Scientist: What is the target, and where does the binder sit?

Colleague: It is a PqqD family chaperone of lasso peptide biosynthesis, from Actinomycetes. A 67-residue minibinder covers its strands and the neighboring helices. All structures and effects here are a model's predictions, not measurements, and real binding may differ.

Scientist: Here is the target sequence: MAWSLNDGVTVAETPDGVVLLDEREGRYWQLNDTGGVVLRSLLEGGGAERAVAELRRRYPSAGDVVAADVQKVVGRLKASGMVRDES

And the starting binder, our first template: MTTKEALEEFLREAEKYVPPPDEPPLRAHVDENGNGIPLRGNPIREEDREKVFRLFRELQRFVEENR

Predicted structure:
């Protein structure tokens, strides 16, 4: 499953967070470092499943809520027009 | 200055051109402290878009130069 940034969306990535700029709509979005893991997994073709696996490894006490939270982030990224599902 | 400080500077300056938010940030429980994954949409006032775009390009340039 492949994801890409929507047209007109650009990114600035740091280890501590990510900013996405939507020049067409005149909006920007901020992700923390864990949101950056989700975004990077989507853009690299790993999908939500790889992001969940990575976040569970990083935060073992988060347990089962990670998958639901990742789906919320993916849904919001898509709904806000930052990413699109290429499948 | 670090990339973290450059990011924080962008966020501090850009928010001057954003109306008060009308939606809550997205929360997810993904760290040991129960902190969620924030995702916040920040609409830029129409008349201030170029200012924020310039700030963003400065952030991008700094990040690229300090890889």
């Amino acid at each position: 499953m492949a994801w890409s940034l929507n047209d007109g969306v650009t990114v600035a990535e740091t280890p501590d967070g990510v900013v996405l700029l939507d020049e067409r709509e005149g909006r920007y979005w901020q992700l923390n470092d864990t949101g950056g893991v989700v975004l990077r997994s989507l853009l690299e073709g790993g999908g939500a499943e790889r992001a969940v696996a990575e976040l569970r490894r990083r935060y073992p006490s988060a347990g089962d809520v990670v998958a639901a939270d990742v789906q919320k982030v993916v849904g919001r990224l898509k709904a806000s027009g930052m990413v699109r599902d290429e499948s | 200055m670090t990339t973290k400080e450059a990011l924080e500077e962008f966020l501090r300056e850009a928010e001057k051109y954003v109306p008060p938010p009308d939606e809550p940030p997205l929360r997810a429980h993904v760290d040991e402290n129960g902190n969620g994954i924030p995702l916040r949409g920040n609409p830029i006032r129409e008349e201030d878009r170029e200012k924020v775009f310039r700030l963003f390009r400065e952030l991008q340039r700094f990040v690229e130069e300090n890889r």

What does Arg27Lys do in the binder's first strand?

Colleague: Predicted binding is about the same, so the template stays. Arginine only grazes target Asp69, and lysine only grazes target Lys72.

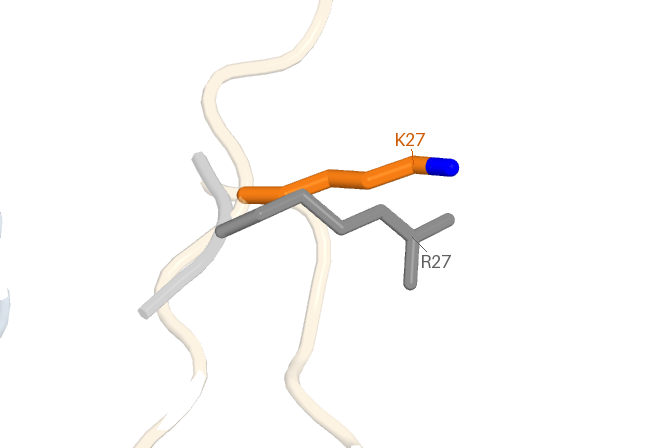
Arg27Lys, with the old side chain gray and the new orange; target residues, blue in close-ups, are too distant to appear here. Each close-up shows one of several predicted models, with close polar atoms joined by dashes; the text counts only contacts that most of the models share.

Scientist: And Ala28Leu, next door?

Colleague: It is predicted to improve binding, and this design becomes the template. Alanine meets only target Asp69, while leucine also reaches Thr34, Lys72 and Val73, probably filling space a methyl group leaves open. New hydrogen bonds from binder Val30 and Asp31 may help too.

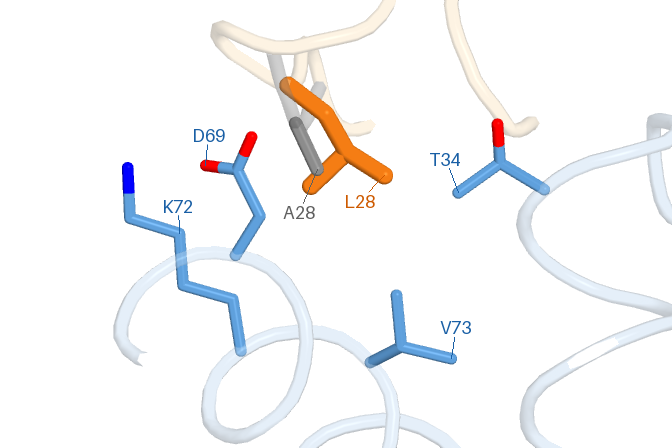
Ala28Leu with target Thr34, Asp69, Lys72 and Val73.

Scientist: What about Gln60Arg in the second helix?

Colleague: It makes little predicted difference and is not kept. Both side chains hydrogen-bond to the backbone of target Val11 and rest against Ala12, so arginine seems to do the same job.

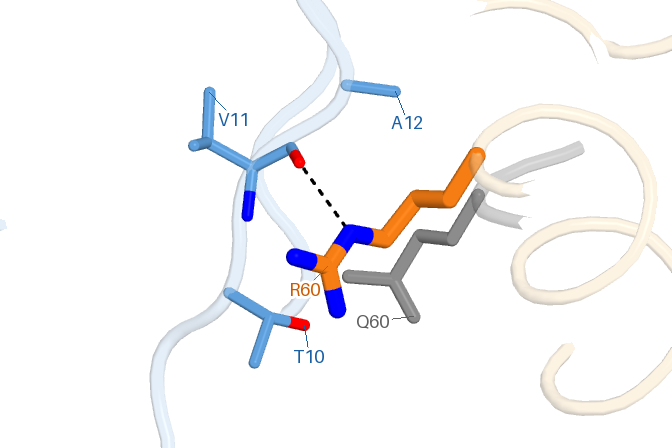
Gln60Arg with target Thr10, Val11 and Ala12.

Scientist: How does the loop substitution Asp31Arg fare?

Colleague: Expected binding holds steady, and aspartate stays. Its hydrogen bonds to target Asn32 and Thr34 give way to a faint contact with Tyr59, suggesting those bonds are dispensable.

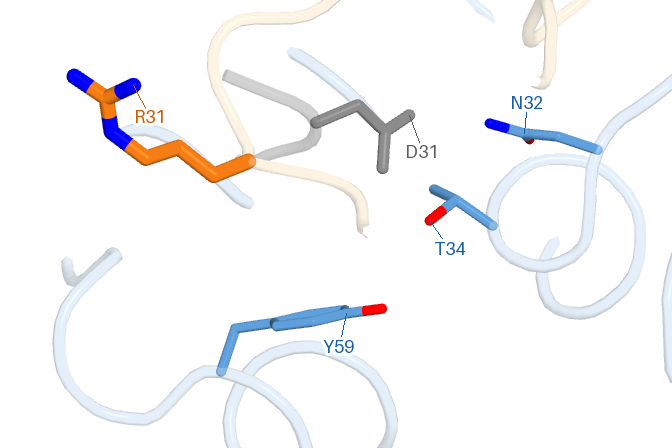
Asp31Arg with target Asn32, Thr34 and Tyr59.

Scientist: And Gly41Pro in the second strand?

Colleague: Binding is predicted to improve, so proline joins the template. Glycine hardly meets the target, whereas proline lies against its Arg27, Trp29, Ser80 and Met82. The ring may help both by adding nonpolar surface and by restraining the backbone.

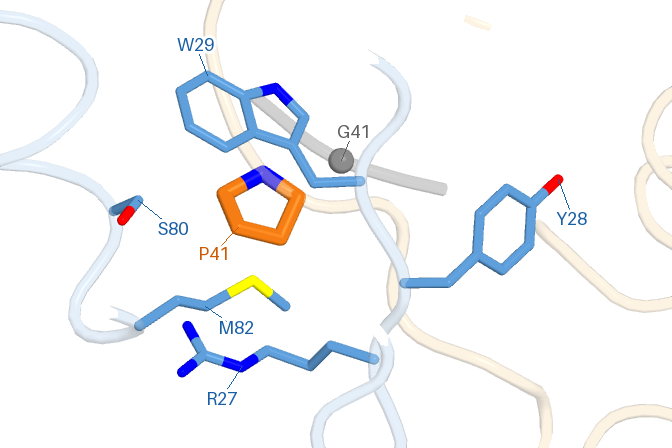
Gly41Pro with target Arg27, Tyr28, Trp29, Ser80 and Met82.

Scientist: What about Asn42Phe, one position along?

Colleague: This design is predicted to impair binding and is dropped. Either residue touches target Tyr28 and pairs with its backbone, so the contacts don't explain the decline.

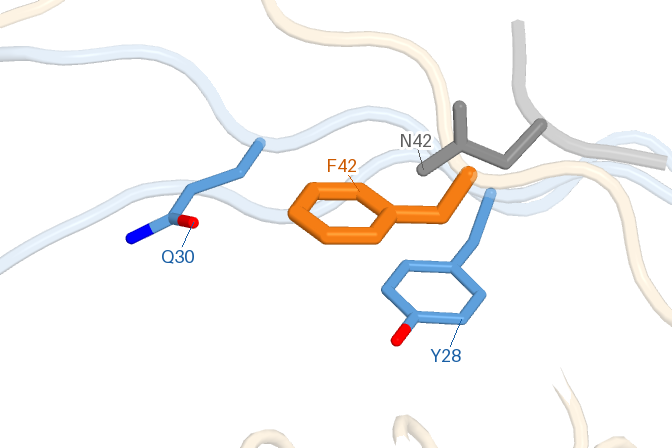
Asn42Phe with target Tyr28 and Gln30.

Scientist: What happens with Phe56Val in the second helix?

Colleague: It is predicted to impair binding severely, so phenylalanine stays. The ring spans target Thr10, Val11, Ala12, Val19 and Leu21. Valine reaches only Leu21, probably leaving much of this largely nonpolar patch uncovered.

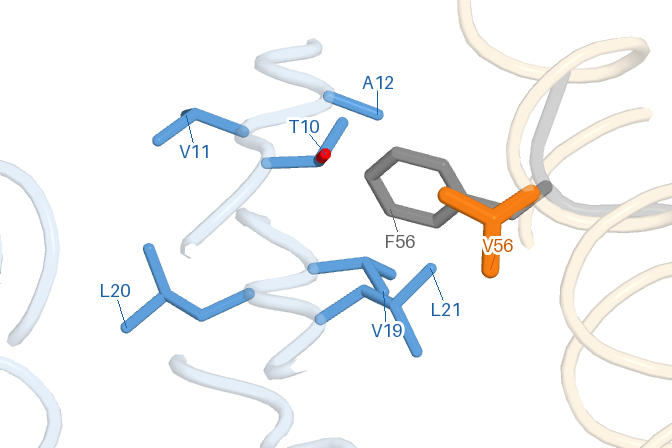
Phe56Val with target Thr10, Val11, Ala12, Val19, Leu20 and Leu21.

Scientist: And Asn35Tyr, in the loop between the binder's strands?

Colleague: The prediction barely moves, and the template stands. The backbone hydrogen bond to target Asn32 persists. Tyrosine also leans on that residue and bonds to the backbone of target Asp16, without evident benefit.

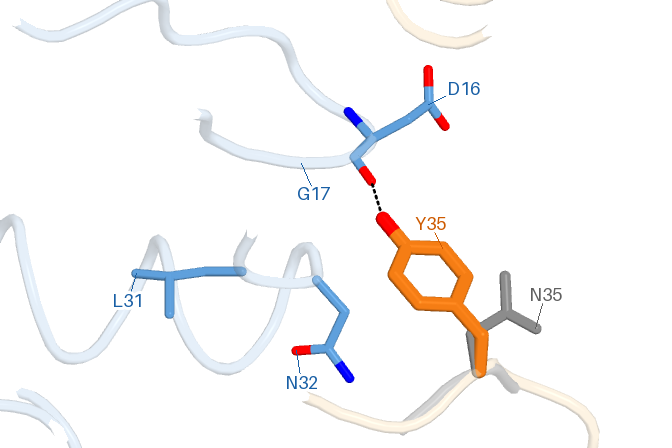
Asn35Tyr with target Asp16, Gly17, Leu31 and Asn32.

Scientist: How about Phe10Trp/Pro41Ile, in the first helix and second strand?

Colleague: Together they are predicted to impair binding, and neither is kept. Tryptophan covers target Val19 and Tyr28 as phenylalanine does. Isoleucine retains target Arg27 and Trp29 but loses Ser80 and Met82. Removing proline may be the cost, though the substitutions can't be separated.

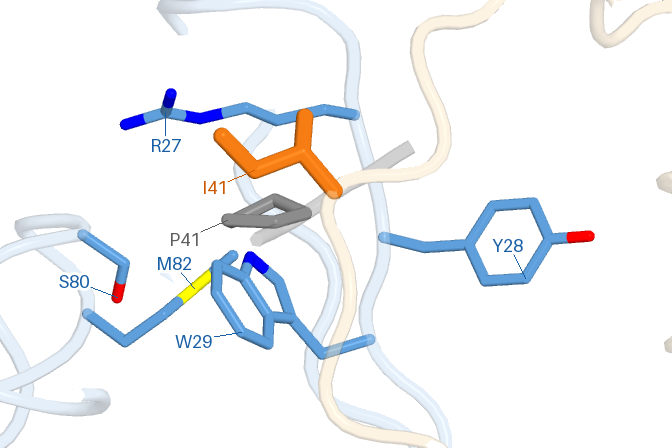
Pro41Ile with target Arg27, Tyr28, Trp29, Ser80 and Met82.

Scientist: What does Leu59Val do in the second helix?

Colleague: It is predicted to impair binding greatly, so leucine remains. Leucine sits against target Ala12, while the shorter valine only skims Ala12 and Thr14. Binder Leu7 and Val18 lose contacts too. Reach appears to matter here, beyond simply being hydrophobic.

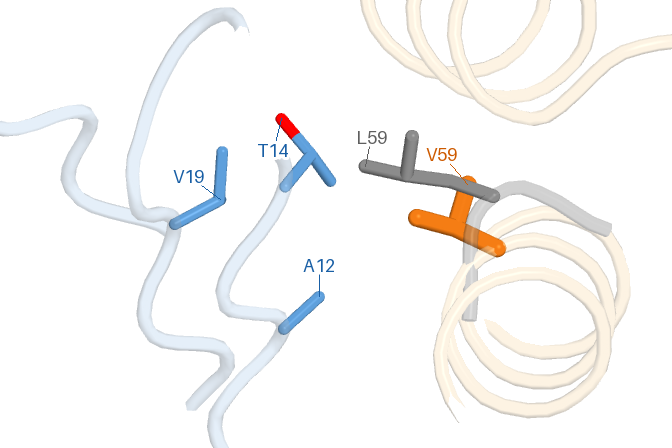
Leu59Val with target Ala12, Thr14 and Val19.

Scientist: And Pro41Arg/Pro43Glu, both in the second strand?

Colleague: The pair is predicted to impair binding and is set aside. Glutamate turns a marginal contact into a salt bridge with target Arg27, but the new arginine brings positive charge near that same residue and loses target Ser80 and Met82. Repulsion, lost packing or a looser backbone could each contribute.

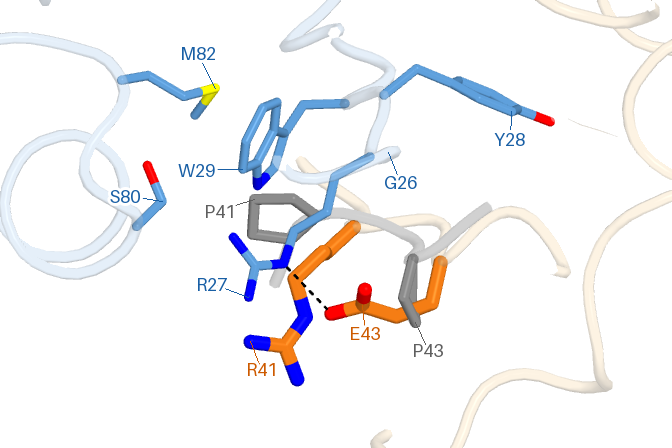
Pro41Arg/Pro43Glu with target Gly26, Arg27, Tyr28, Trp29, Ser80 and Met82.

Scientist: What about Asn35Tyr/Pro38Tyr, in the loop and second strand?

Colleague: This design is predicted to improve binding and becomes the template. Binder Tyr35 leaves target Asn32 to lie against Tyr59, Ala62, Val66 and Asp69, hydrogen-bonding to the last. At binder position 38, proline meets target Trp29 and Gln30, while tyrosine hydrogen-bonds to Gln30 and pairs with the backbone of Asn32. Unlike proline, it has a backbone NH to offer. Binder Glu23 also gains a salt bridge with target Arg76. Since Asn35Tyr alone is neutral, the gain probably needs Pro38Tyr, either by itself or in partnership.

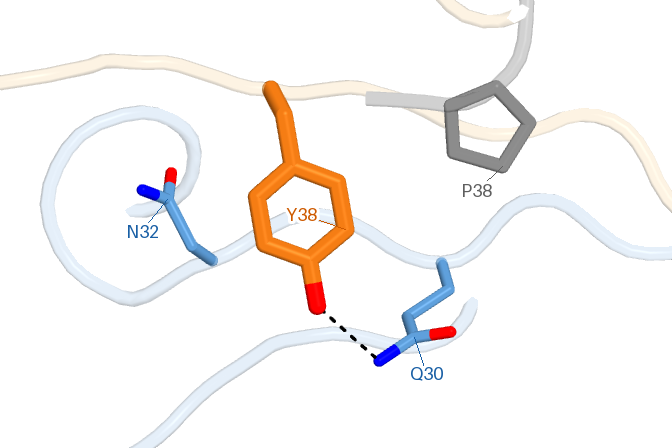
Pro38Tyr with target Gln30 and Asn32, the old binder laid onto the new pose.

Scientist: How does Asn42Leu/Arg49His do, in the second strand and second helix?

Colleague: Predicted binding is essentially unchanged, so neither is adopted. Leucine preserves the backbone pairing with target Tyr28, and histidine still touches target Gly26. The old side chains' hydrogen bonds to the backbones of target Tyr28 and Glu25 disappear, while binder Arg40 gains a bond to target Gln30.

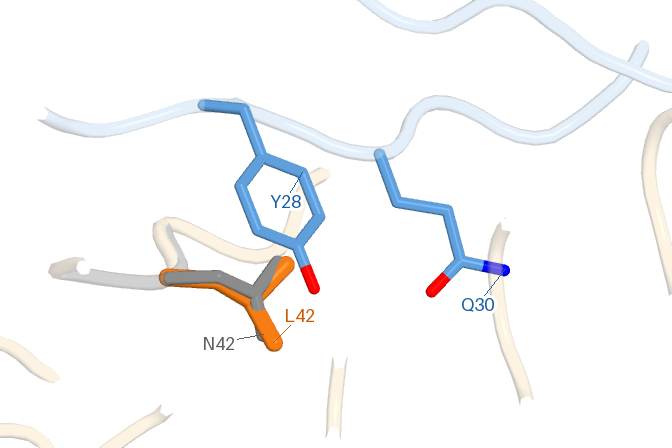
Asn42Leu with target Tyr28 and Gln30.

Scientist: And Leu11Lys/Phe56Lys, one in each helix?

Colleague: They are predicted to impair binding sharply and are discarded. Binder Lys11 only brushes target Gln30, where leucine sits snugly. Binder Lys56 hydrogen-bonds to target Thr10 but loses Ala12 and Val19. A charge probably suits that nonpolar patch poorly, although either substitution could contribute.

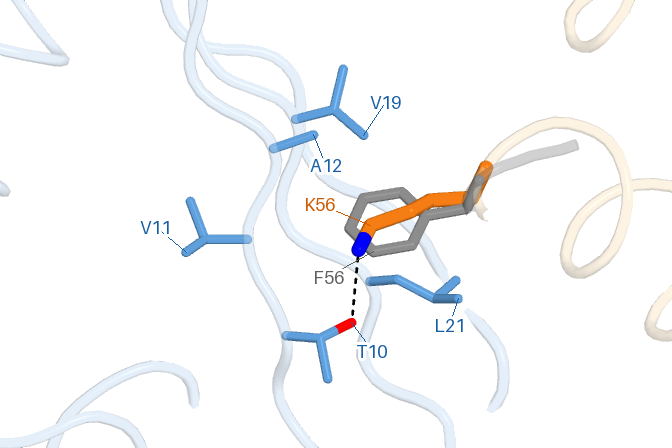
Phe56Lys with target Thr10, Val11, Ala12, Val19 and Leu21.

Scientist: What about Thr3Ser/Phe56Ile, also one in each helix?

Colleague: The combination is predicted to impair binding, so the template holds. Serine keeps threonine's contact with target Thr14. Isoleucine meets target Val19, Leu21 and Tyr28 but gives up Thr10, Val11 and Ala12, and binder Gln60 shifts its hydrogen bond from target Val11 to Thr10. Losing the ring is the likelier cause given Phe56Val, but this design doesn't isolate it.

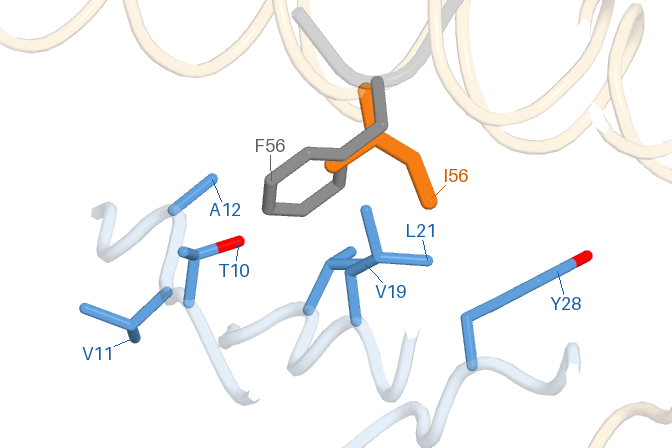
Phe56Ile with target Thr10, Val11, Ala12, Val19, Leu21 and Tyr28.

Scientist: What does Asn42Phe do on the present template?

Colleague: Here expected binding is about level, and asparagine stays. Backbone pairing and contact with target Tyr28 persist, asparagine's side-chain hydrogen bond goes, and binder Arg40 gains one to target Gln30. The earlier penalty apparently depends on the template.

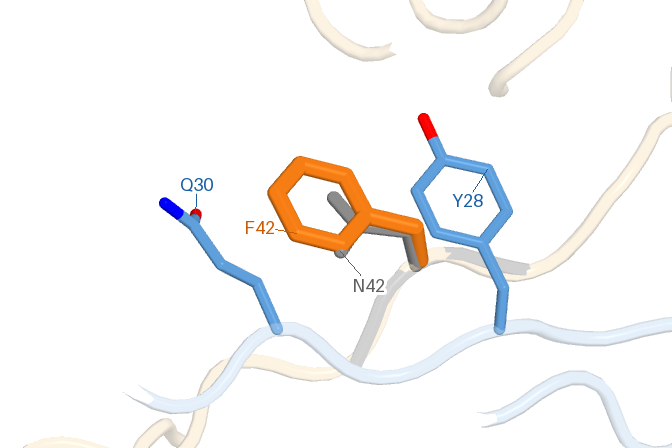
Asn42Phe with target Tyr28 and Gln30.

Scientist: And Glu15Lys in the first helix?

Colleague: The charge reversal is predicted to be neutral and is not kept. Both side chains make only glancing contact with target Tyr28.

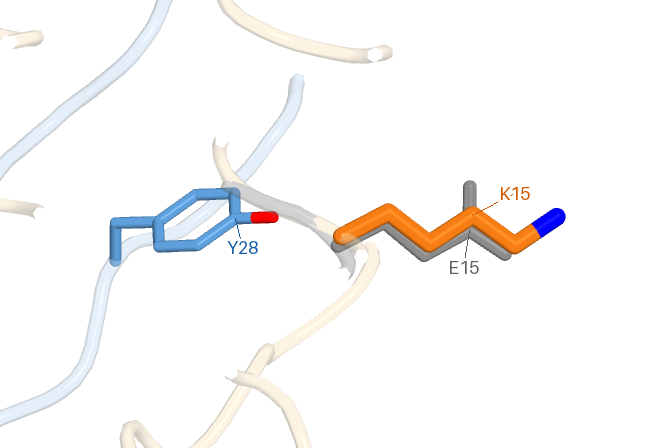
Glu15Lys with target Tyr28.

Scientist: Which design is best overall?

Colleague: The one carrying Ala28Leu/Asn35Tyr/Pro38Tyr/Gly41Pro. It is predicted to improve binding greatly over the start, with a confidently modelled interface.

Its sequence is: MTTKEALEEFLREAEKYVPPPDEPPLRLHVDENGYGIYLRPNPIREEDREKVFRLFRELQRFVEENR

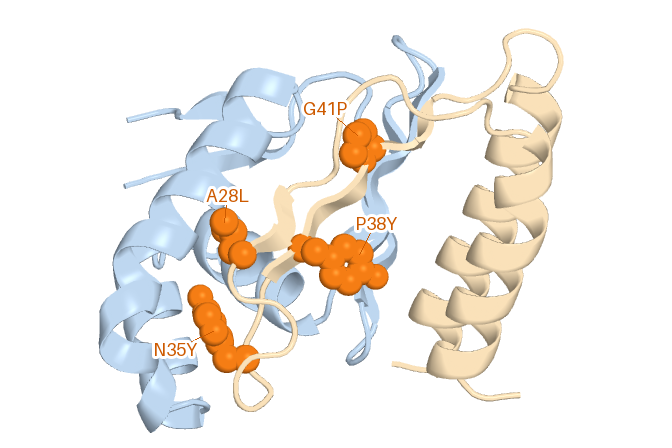
The final complex, target pale blue and binder pale orange, with side chains that differ from the start as orange spheres.

Scientist: So what does this target want from a binder?

Colleague: The predictions favor broad nonpolar cover of its strands, especially the binder's aromatic Phe56 over the patch around target Val19 and Leu21, and binder Leu59 reaching target Ala12. Against the target's helices, they favor leucine over alanine at binder position 28.

The binder's second strand and the following loop pair with the backbone of target Gly26, Tyr28, Gln30 and Asn32. In and beside that strand, the predictions favor the binder's Tyr35 and Tyr38 together, plus Pro41, which in the final design rests on target Trp29 alone.

They argue against smaller or charged residues at binder position 56, shortening Leu59, and the combinations that replace Pro41. Larger nonpolar residues at binder position 42 bring no predicted gain, nor do the substitutions tried at 15, 27, 31 and 60.